# Designing a minibinder against a DUF2628 protein

The binder covers a long, mostly helical surface on the target, a DUF2628 domain-containing protein from Desulfogranum. This surface runs from a patch near the target's C-terminus, across a polar strand edge, to a stretch of hydrophobic helices.

Target sequence: MKQFKIYQHPDGTLQAVKQGWSWPAFFFSCFWALAKKMWLTGATLFILSLILGTYIAEAGMGKTGDDIINVISLAISIIFGLKGNDWWESLLLSHGYEEKETITARTPQAALATFYKEHNL

Starting binder, 78 residues in four helices: DPDPEERVKDPEVKEFLKENDEEAAKYAATPSPFELYMVYSLISALIEILAIIKEGQKNGDLLETLIKILIVLITKAQ

The predicted pose of the binder on its target:
């Protein structure tokens, strides 16, 4: 069972955000951002990753460059796992959603279903 | 009250969730001030990281370079 915060837009639209660690954000990073429709964030991270990778490759750093890339990649994955759901909540708030309540369920769909039934939407 | 997982199977609930997903998609097309902040933070992080890498090449201290990079990443993720 997981905890989900329900966010509701003034027009009635709902979103359920898992609290805490995000395995999808950890494993997929910029592609997770794109899947959450954070287009600017995902595209920017992808482009900057190419710039950094190209810089290191052209700098002729050999093994040291590989080590730097690996450490950065792992750190970014961990940061996305830790912060991904919080960033998604911030995105929702910036679009005008309001935090409503926290519901315990196995899936976000079940959390939304519970909110729907409890509030006769 | 049924188990939350059983509520998802209700045809009325399924239709609501489908309509809700369709409505939610319209907000994804609009850039938000939060995303602009994220873009700024990412670009700033890259600039700082590139500078740290250049200094690390001069000094030859890989561990110090990595620690500085990690600090930048953590700071910008705040």
């Amino acid at each position: 069972m997981k905890q989900f915060k329900i966010y509701q837009h003034p027009d009635g639209t709902l979103q359920a955000v898992k609290q805490g660690w995000s395995w999808p954000a950890f494993f997929f990073s910029c592609f997770w951002a794109l899947a959450k429709k954070m287009w600017l964030t995902g595209a920017t991270l992808f482009i900057l990753s190419l710039i950094l990778g190209t810089y290191i490759a052209e700098a002729g750093m050999g093994k040291t460059g590989d080590d730097i890339i690996n450490v950065i990649s792992l750190a970014i994955s961990i940061i996305f796992g830790l912060k991904g759901n919080d960033w998604w909540e911030s995105l929702l708030l910036s679009h005008g959603y309001e935090e409503k309540e926290t519901i315990t369920a196995r899936t976000p769909q079940a959390a939304l279903a519970t909110f729907y039934k409890e509030h006769n939407l | 009250d049924p188990d939350p997982e059983e509520r998802v199977k209700d045809p009325e609930v399924k239709e609501f969730l489908k309509e809700n997903d369709e409505e939610a998609a319209k907000y994804a097309a609009t850039p938000s001030p939060f995303e602009l902040y994220m873009v700024y933070s990412l670009i700033s992080a890259l600039i700082e990281i590139l500078a740290i890498i250049k200094e690390g090449q001069k000094n030859g201290d890989l561990l110090e370079t990595l620690i500085k990079i990690l600090i930048v990443l953590i700071t910008k993720a705040q």

All structures and outcomes here are computed, not measured. Each mutant is built on and compared with the parent, the best design so far. Its mutations, all in the binder, are made together, so individual effects can only be inferred.

## 1. What happens with phenylalanine in place of Glu5, leucine in place of Asp10 and glutamine in place of Leu50?

The mutant comes out far behind in the prediction. In helix 1, Phe5 cannot repeat the glutamate's hydrogen bond to the backbone of target Arg106, and Leu10 loses the salt bridge to target Lys117. Gln50 sets a polar group against target Tyr55. All three could contribute.

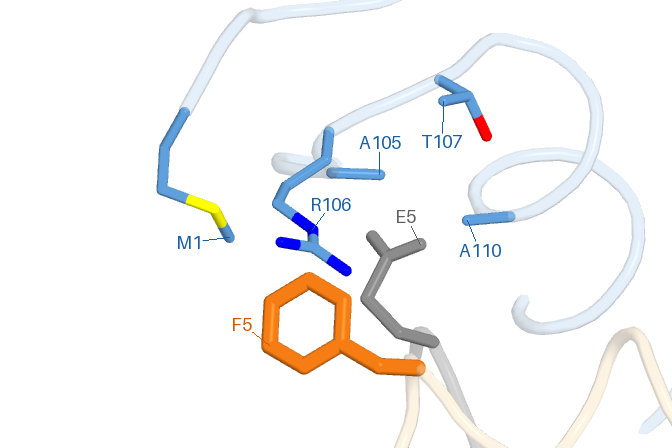
Phenylalanine in place of Glu5 near target Met1 and Arg106, with the old side chain gray, the new one orange and the target blue. The close-ups each come from a single predicted structure, whose polar contacts are dashed; the text follows the consensus of the predictions, so the two can differ.

## 2. How about arginine in place of Glu5, isoleucine in place of Leu46, lysine in place of Leu70 and leucine in place of Ala77?

These mutations are expected to reduce affinity sharply. Arg5 brings a positive charge close to target Arg106, Ile46 no longer reaches target Leu52, and Lys70 leaves target Val71. Leu77 adds contact with target Trp87, apparently too little to offset charge repulsion and thinner packing.

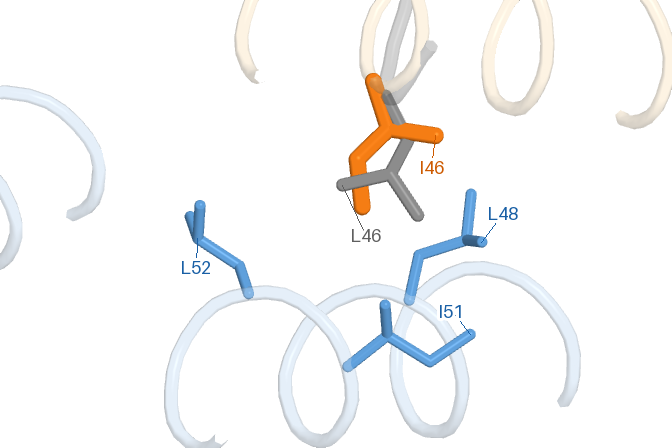
Isoleucine in place of Leu46, beside target Leu48, Ile51 and Leu52.

## 3. What comes of valine in place of Leu42, glutamate in place of Leu62 and alanine in place of Leu73?

The modelled interface deteriorates. Val42 keeps the leucine's partners, so helix 4 is the likelier source. There Glu62 trades target Ile68 for a hydrogen bond to target Thr64, close to the like charge of target Asp67, while Ala73 is too short for target Ile72.

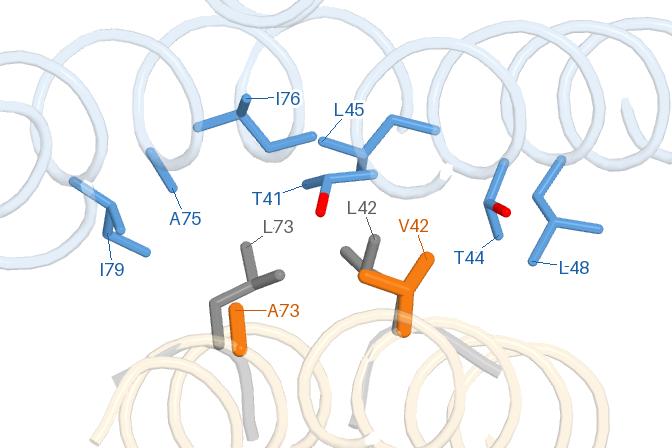
Valine in place of Leu42 and alanine in place of Leu73, with target Thr44, Leu45 and Ile79.

## 4. What about glutamate in place of Val13, asparagine in place of Ser32 and serine in place of Phe34?

The combination is predicted to be strongly deleterious. Phe34, early in helix 3, lies against target Trp87, Ser90 and Leu91, a patch that serine hardly reaches. Glu13 loses target Tyr116 and Lys117. Asn32 preserves the hydrogen bond to target Ser94, so lost hydrophobic cover is the more plausible cause.

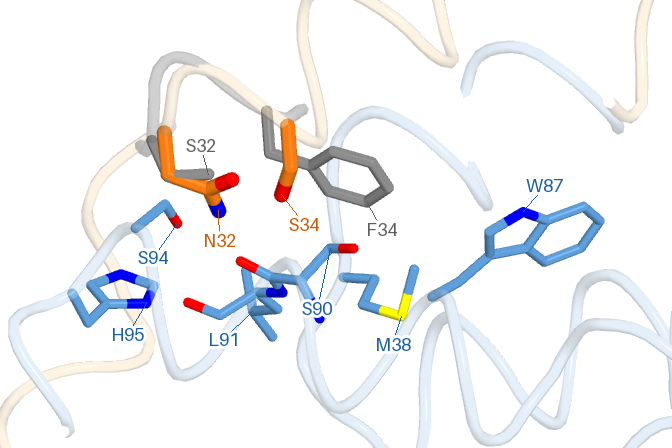
Asparagine in place of Ser32 and serine in place of Phe34, near target Trp87, Leu91 and Ser94.

## 5. What follows from leucine in place of Glu12, arginine in place of Ser32, proline in place of Ile43 and phenylalanine in place of Leu62?

This mutant falls far behind in the prediction, and its position on the target is too uncertain to read contacts from. In the parent, Glu12 and Ser32 hydrogen-bond to target Tyr116 and Ser94, and Leu62 meets target Ile68. Ile43 only grazes the target, but a proline there may disrupt helix 3.

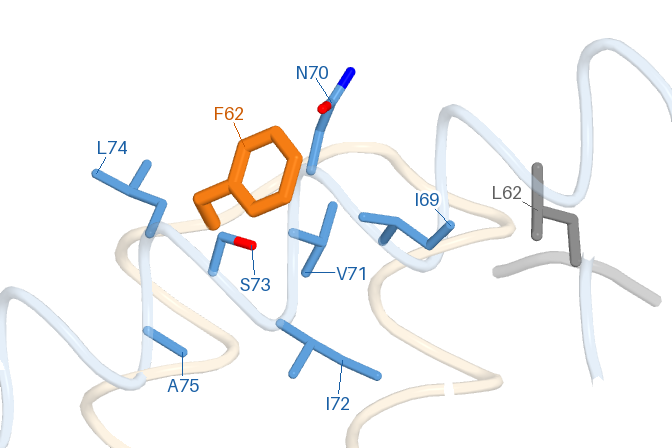
Phenylalanine in place of Leu62, with the mutant laid onto the parent's pose, near target Val71 and Ile72.

## 6. What is the effect of asparagine in place of Tyr27, lysine in place of Ala51, alanine in place of Gly56 and valine in place of Ala77?

The set is predicted to be neutral. Asn27, in helix 2, loses the tyrosine's contact with target Tyr97 but hydrogen-bonds to target Asp11 and Thr13, which may compensate. Positions 51 and 56 stay clear of the target, and Val77 adds target Trp87. The starting design remains the parent.

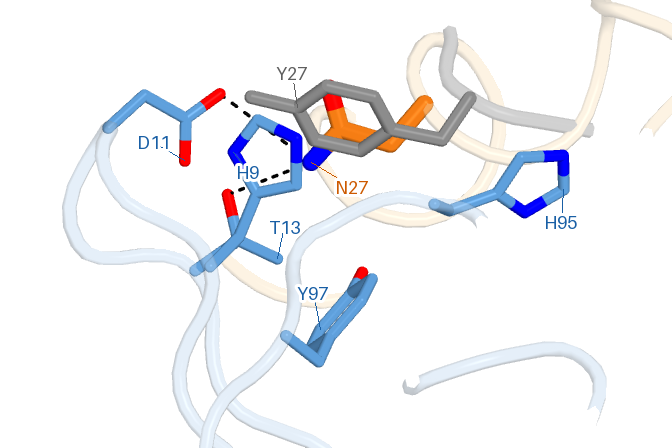
Asparagine in place of Tyr27, facing target His9, Asp11 and Thr13.

## 7. How does the binder fare with arginine in place of Tyr27, glutamine in place of Leu42 and isoleucine in place of Leu70?

The modelled interface improves, and all three mutations are carried forward. Arg27 forms a salt bridge with target Asp11 and hydrogen bonds with target His9 and Tyr97. Its long, positive side chain seems well matched to this polar patch.

Gln42 retains contact with target Thr44 and Leu45 while adding hydrogen bonds to the target's backbone at Thr41 and Leu45. Ile70 still meets target Val71. The gain cannot be assigned to any one mutation.

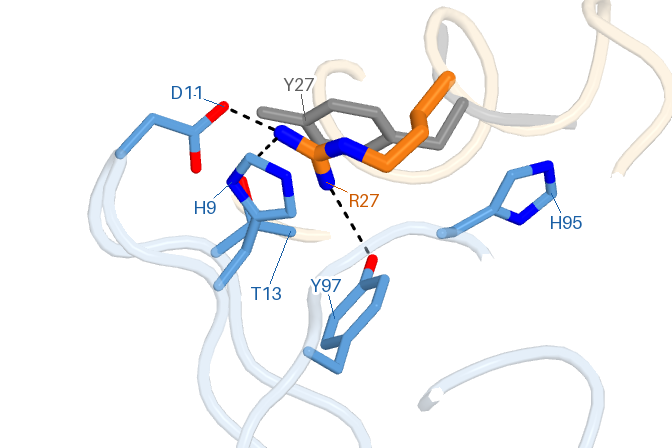
Arginine in place of Tyr27, among target His9, Asp11, His95 and Tyr97.

## 8. What happens with tyrosine in place of Arg7, leucine in place of Val39 and glycine in place of Ala77?

The mutant comes out behind its parent in the prediction. Tyr7 spreads over target Ala113, Thr114 and Lys117 but loses the hydrogen bond to Thr114. Leu39 keeps the valine's partners. Gly77 gives up target Ile79 and, though its backbone bonds to target Trp87, may loosen the end of helix 4.

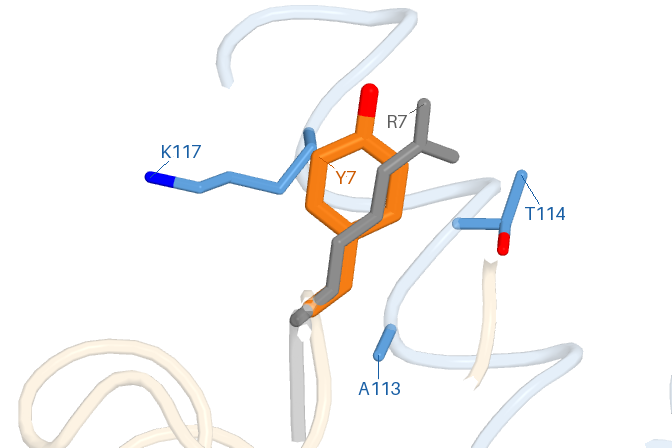
Tyrosine in place of Arg7, beside target Ala113, Thr114 and Lys117.

## 9. How about isoleucine in place of Arg27, proline in place of Val39 and methionine in place of Leu46?

Affinity is expected to drop steeply. Ile27 occupies the polar patch with a side chain that can form neither salt bridges nor hydrogen bonds. Pro39 loses target Thr44 and may distort helix 3. Met46 retains target Leu48 but lets go of the neighbouring Ile51 and Leu52.

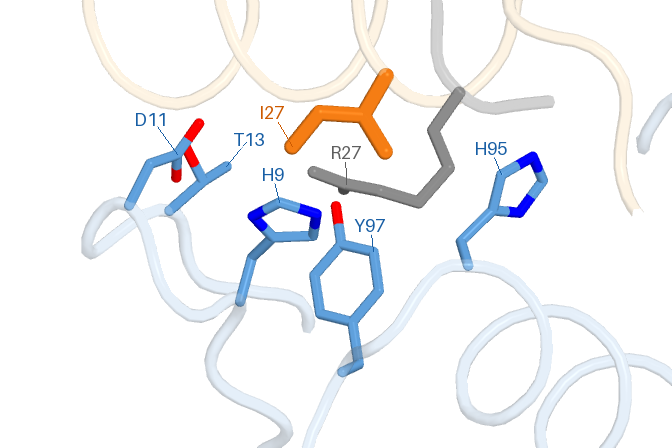
Isoleucine in place of Arg27, near target His9, Asp11 and Tyr97.

## 10. What comes of glutamate in place of Pro4, glutamine in place of Glu35, serine in place of Leu66 and histidine in place of Ile69?

The modelled interface deteriorates badly. Glu35 hydrogen-bonds to the target's backbone from Trp39 to Thr41, at the start of a helix, where exposed NH groups generally welcome a negative charge. Neutral Gln35 loses the bonds to target Thr41.

Ser66 and His69 also make the binder more polar against target Val71 and Ile72. Glu4 gains a bond to the backbone of target Arg106, but binder Glu5 loses its own.

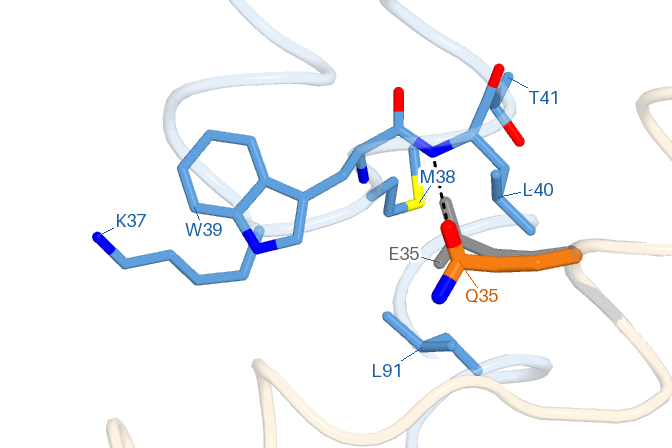
Glutamine in place of Glu35, beside target Trp39, Leu40 and Thr41.

## 11. What about leucine in place of Glu5, isoleucine in place of Phe16 and leucine in place of Met38?

These mutations are predicted to be deleterious. Leu5 touches target Arg106 without a hydrogen bond, and Ile16 keeps target Tyr116 but loses target Leu14. Binder Leu38 only brushes target Thr41 and Trp87, where methionine sits snugly. Several small losses may add up.

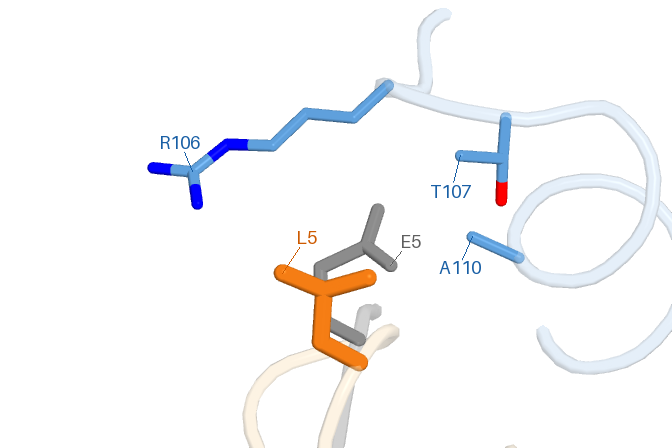
Leucine in place of Glu5, near target Arg106, Thr107 and Ala110.

## 12. What follows from isoleucine in place of Glu5, aspartate in place of Asn20 and glycine in place of Ala77?

The prediction puts this mutant far behind. Ile5 and Gly77 have only faint contact with the target, and binder Arg7 comes away from target Thr114. Asp20 keeps a bond to the backbone of target Leu14 and adds one to target Gln15, so its contacts do not explain the decline.

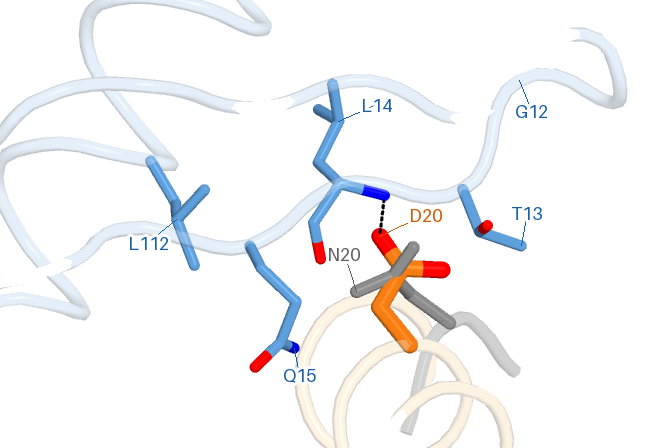
Aspartate in place of Asn20, alongside target Thr13, Leu14 and Gln15.

## 13. What is the effect of aspartate in place of Glu5, tyrosine in place of Phe34 and methionine in place of Gln57?

Predicted affinity is essentially unchanged, and the parent stays. Asp5 remains acidic and forms a salt bridge with target Arg106. Tyr34 loses target Trp87 but still covers target Ser90 and Leu91, while Met57 adds target Ala59 to its contact with target Met61. Small gains and losses may cancel.

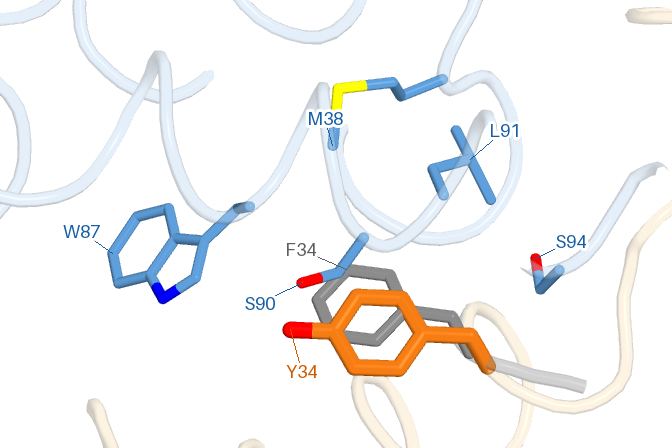
Tyrosine in place of Phe34, near target Trp87, Ser90 and Leu91.

## 14. How does the binder fare with tyrosine in place of Phe34, arginine in place of Glu35 and tyrosine in place of Leu36?

Together they are expected to reduce affinity greatly. Arg35 abandons the whole network at target Trp39, Leu40 and Thr41 for a bond to the backbone of target Lys37. Tyr34 behaves as in the neutral mutant 13, and Tyr36 gains contact with target Leu40, leaving the charge reversal as the main suspect.

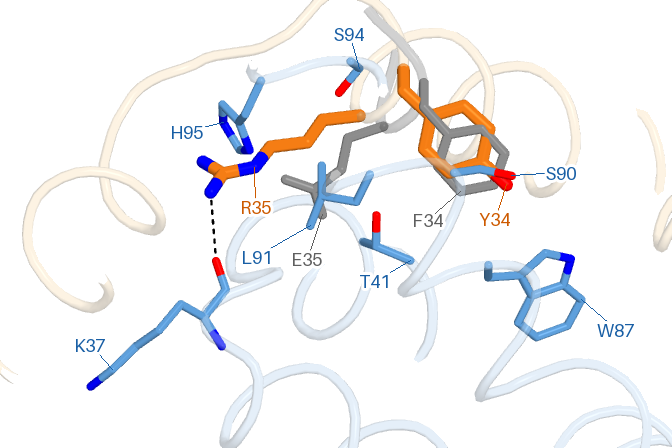
Arginine in place of Glu35 and tyrosine in place of Phe34, with target Lys37, Thr41 and Leu91.

## 15. What happens with lysine in place of Glu5, leucine in place of Ala28 and leucine in place of Val39?

The modelled interface deteriorates. Lys5 puts a like charge beside target Arg106, and Leu39 makes no new contact. Leu28 reaches target Trp88, Leu92 and His95, but its bulk may crowd binder Arg27, which loses its contact with that histidine and its bond to target Tyr97.

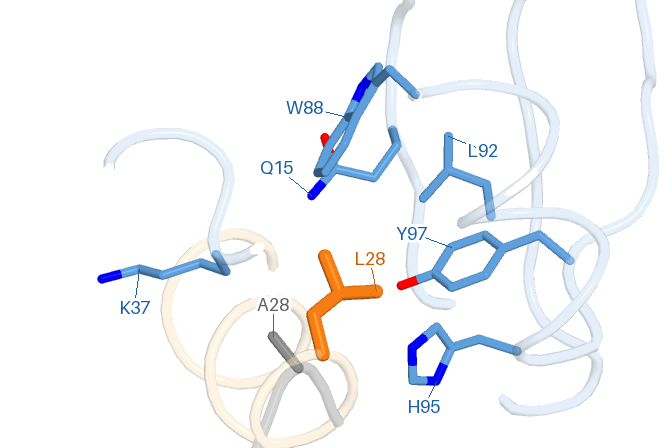
Leucine in place of Ala28, among target Lys37, Trp88, Leu92 and His95.

## 16. How about alanine in place of Val8, lysine in place of Phe16, methionine in place of Leu17 and alanine in place of Glu23?

The mutant comes out ahead in the prediction and becomes the parent, with all four mutations. Lys16 gives up target Leu14 but stays against target Tyr116 and hydrogen-bonds to the backbone of Leu121, the target's last residue. Met17 reaches target Gln109 as well as Leu112. Ala23 settles against target Thr13, removing an acid that lay near target Asp11 in the starting design.

Ala8 loses target Ala110, and the helix 1 contacts shift: binder Asp1 pairs with target Lys117, while binder Glu5 and Arg7 lose their hydrogen bonds. Those bonds appear dispensable in this setting.

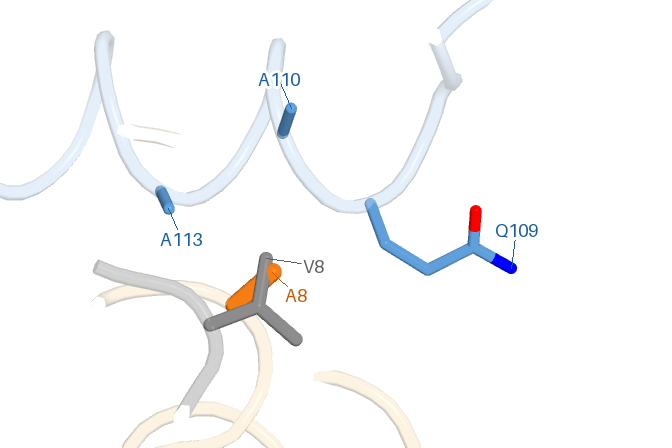
Alanine in place of Val8, near target Gln109, Ala110 and Ala113.

## 17. What comes of serine in place of Asp1, glycine in place of Asp21, glycine in place of Ala28 and leucine in place of Ile49?

The set is predicted to be deleterious. Ser1 forfeits the salt bridge to target Lys117, and Gly28 loses target Lys37. Gly21 drops a faint contact with target Gln15, and the two glycines may destabilise helix 2. Position 49 remains marginal to the interface.

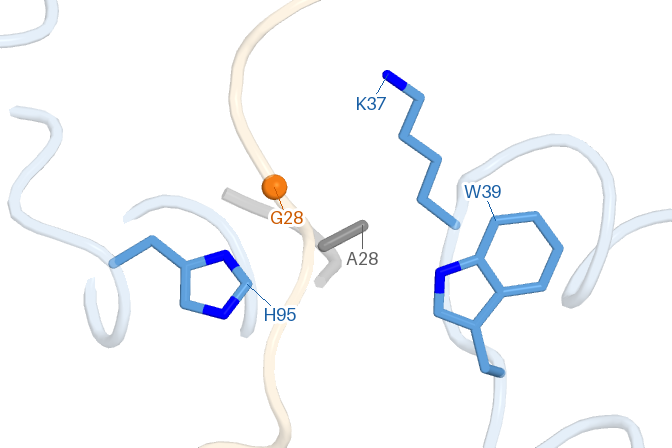
Glycine in place of Ala28, near target Lys37, Trp39 and His95.

## 18. What about phenylalanine in place of Lys16, aspartate in place of Asn20 and tyrosine in place of Arg27?

A large loss of affinity is expected. Phe16 regains target Leu14 but loses the bond to target Leu121. Tyr27 exchanges the salt bridge with target Asp11 for a hydrogen bond, and Asp20 lacks the asparagine's bonds to target Gln15 and Tyr116. This supports a role for these polar contacts without separating them.

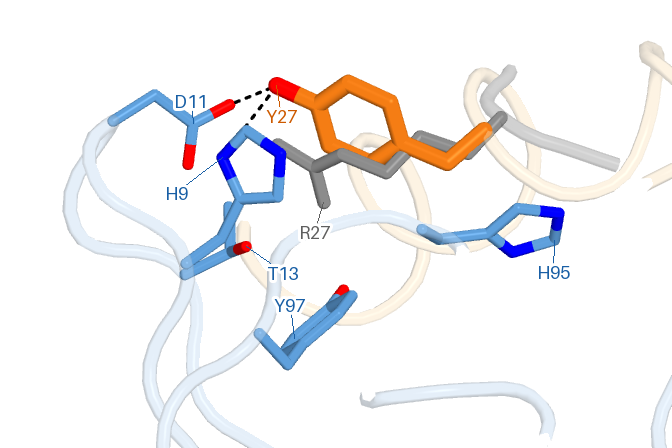
Tyrosine in place of Arg27, facing target His9, Asp11 and Tyr97.

## 19. What follows from leucine in place of Glu5, histidine in place of Glu35, leucine in place of Ile53 and glutamate in place of Ala77?

The modelled interface deteriorates sharply. His35 touches target Leu40 and Leu91 but makes none of the glutamate's hydrogen bonds, again pointing to position 35. Leu5 drifts from target Arg106, Leu53 trades target Met61 for the nearby Tyr55 and Ile56, and Glu77 meets target Lys83 but loses the backbone bond to target Trp87.

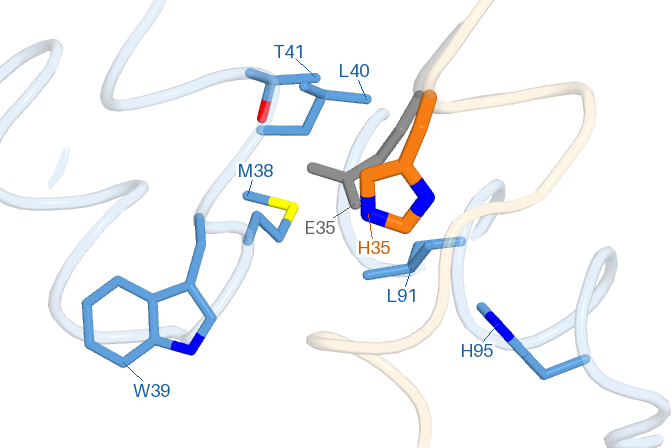
Histidine in place of Glu35, beside target Trp39, Leu40, Thr41 and Leu91.

## Which design is best overall?

Mutant 16, which also carries the mutations of mutant 7, comes out far ahead of the starting design in the prediction, with a confidently modelled interface.

Its sequence: DPDPEERAKDPEVKEKMKENDEAAAKRAATPSPFELYMVYSQISALIEILAIIKEGQKNGDLLETLIKIIIVLITKAQ

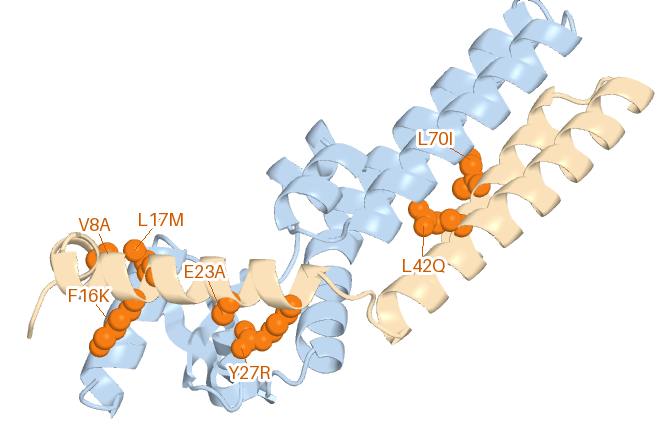
The final complex, with the target pale blue, the binder pale orange and side chains that differ from the start as orange spheres.

## What does this target want from a binder?

The predictions favor polar groups matched to specific sites. Binder Glu35 caps the target helix at Trp39 to Thr41, and every mutant replacing it falls far behind. Arg27 pairs with target Asp11, Asn20 follows the strand edge at target Leu14, and Lys16 and Gln42 bond to the target's backbone. The evidence comes from combined mutations, so each assignment is an inference.

Elsewhere they favor hydrophobic cover: an aromatic ring at binder position 34 over target Leu91, leucine at 46 against target Leu48, Ile51 and Leu52, and aliphatic side chains along helix 4 facing target Ile68, Val71 and Ile72. Position 5 appears to suit an acid beside target Arg106, and position 28 an alanine.

The predictions argue against like charges near target Arg106 or Asp67, aspartate at binder position 20, small or polar replacements on the hydrophobic face, and new prolines or glycines within the binder's helices.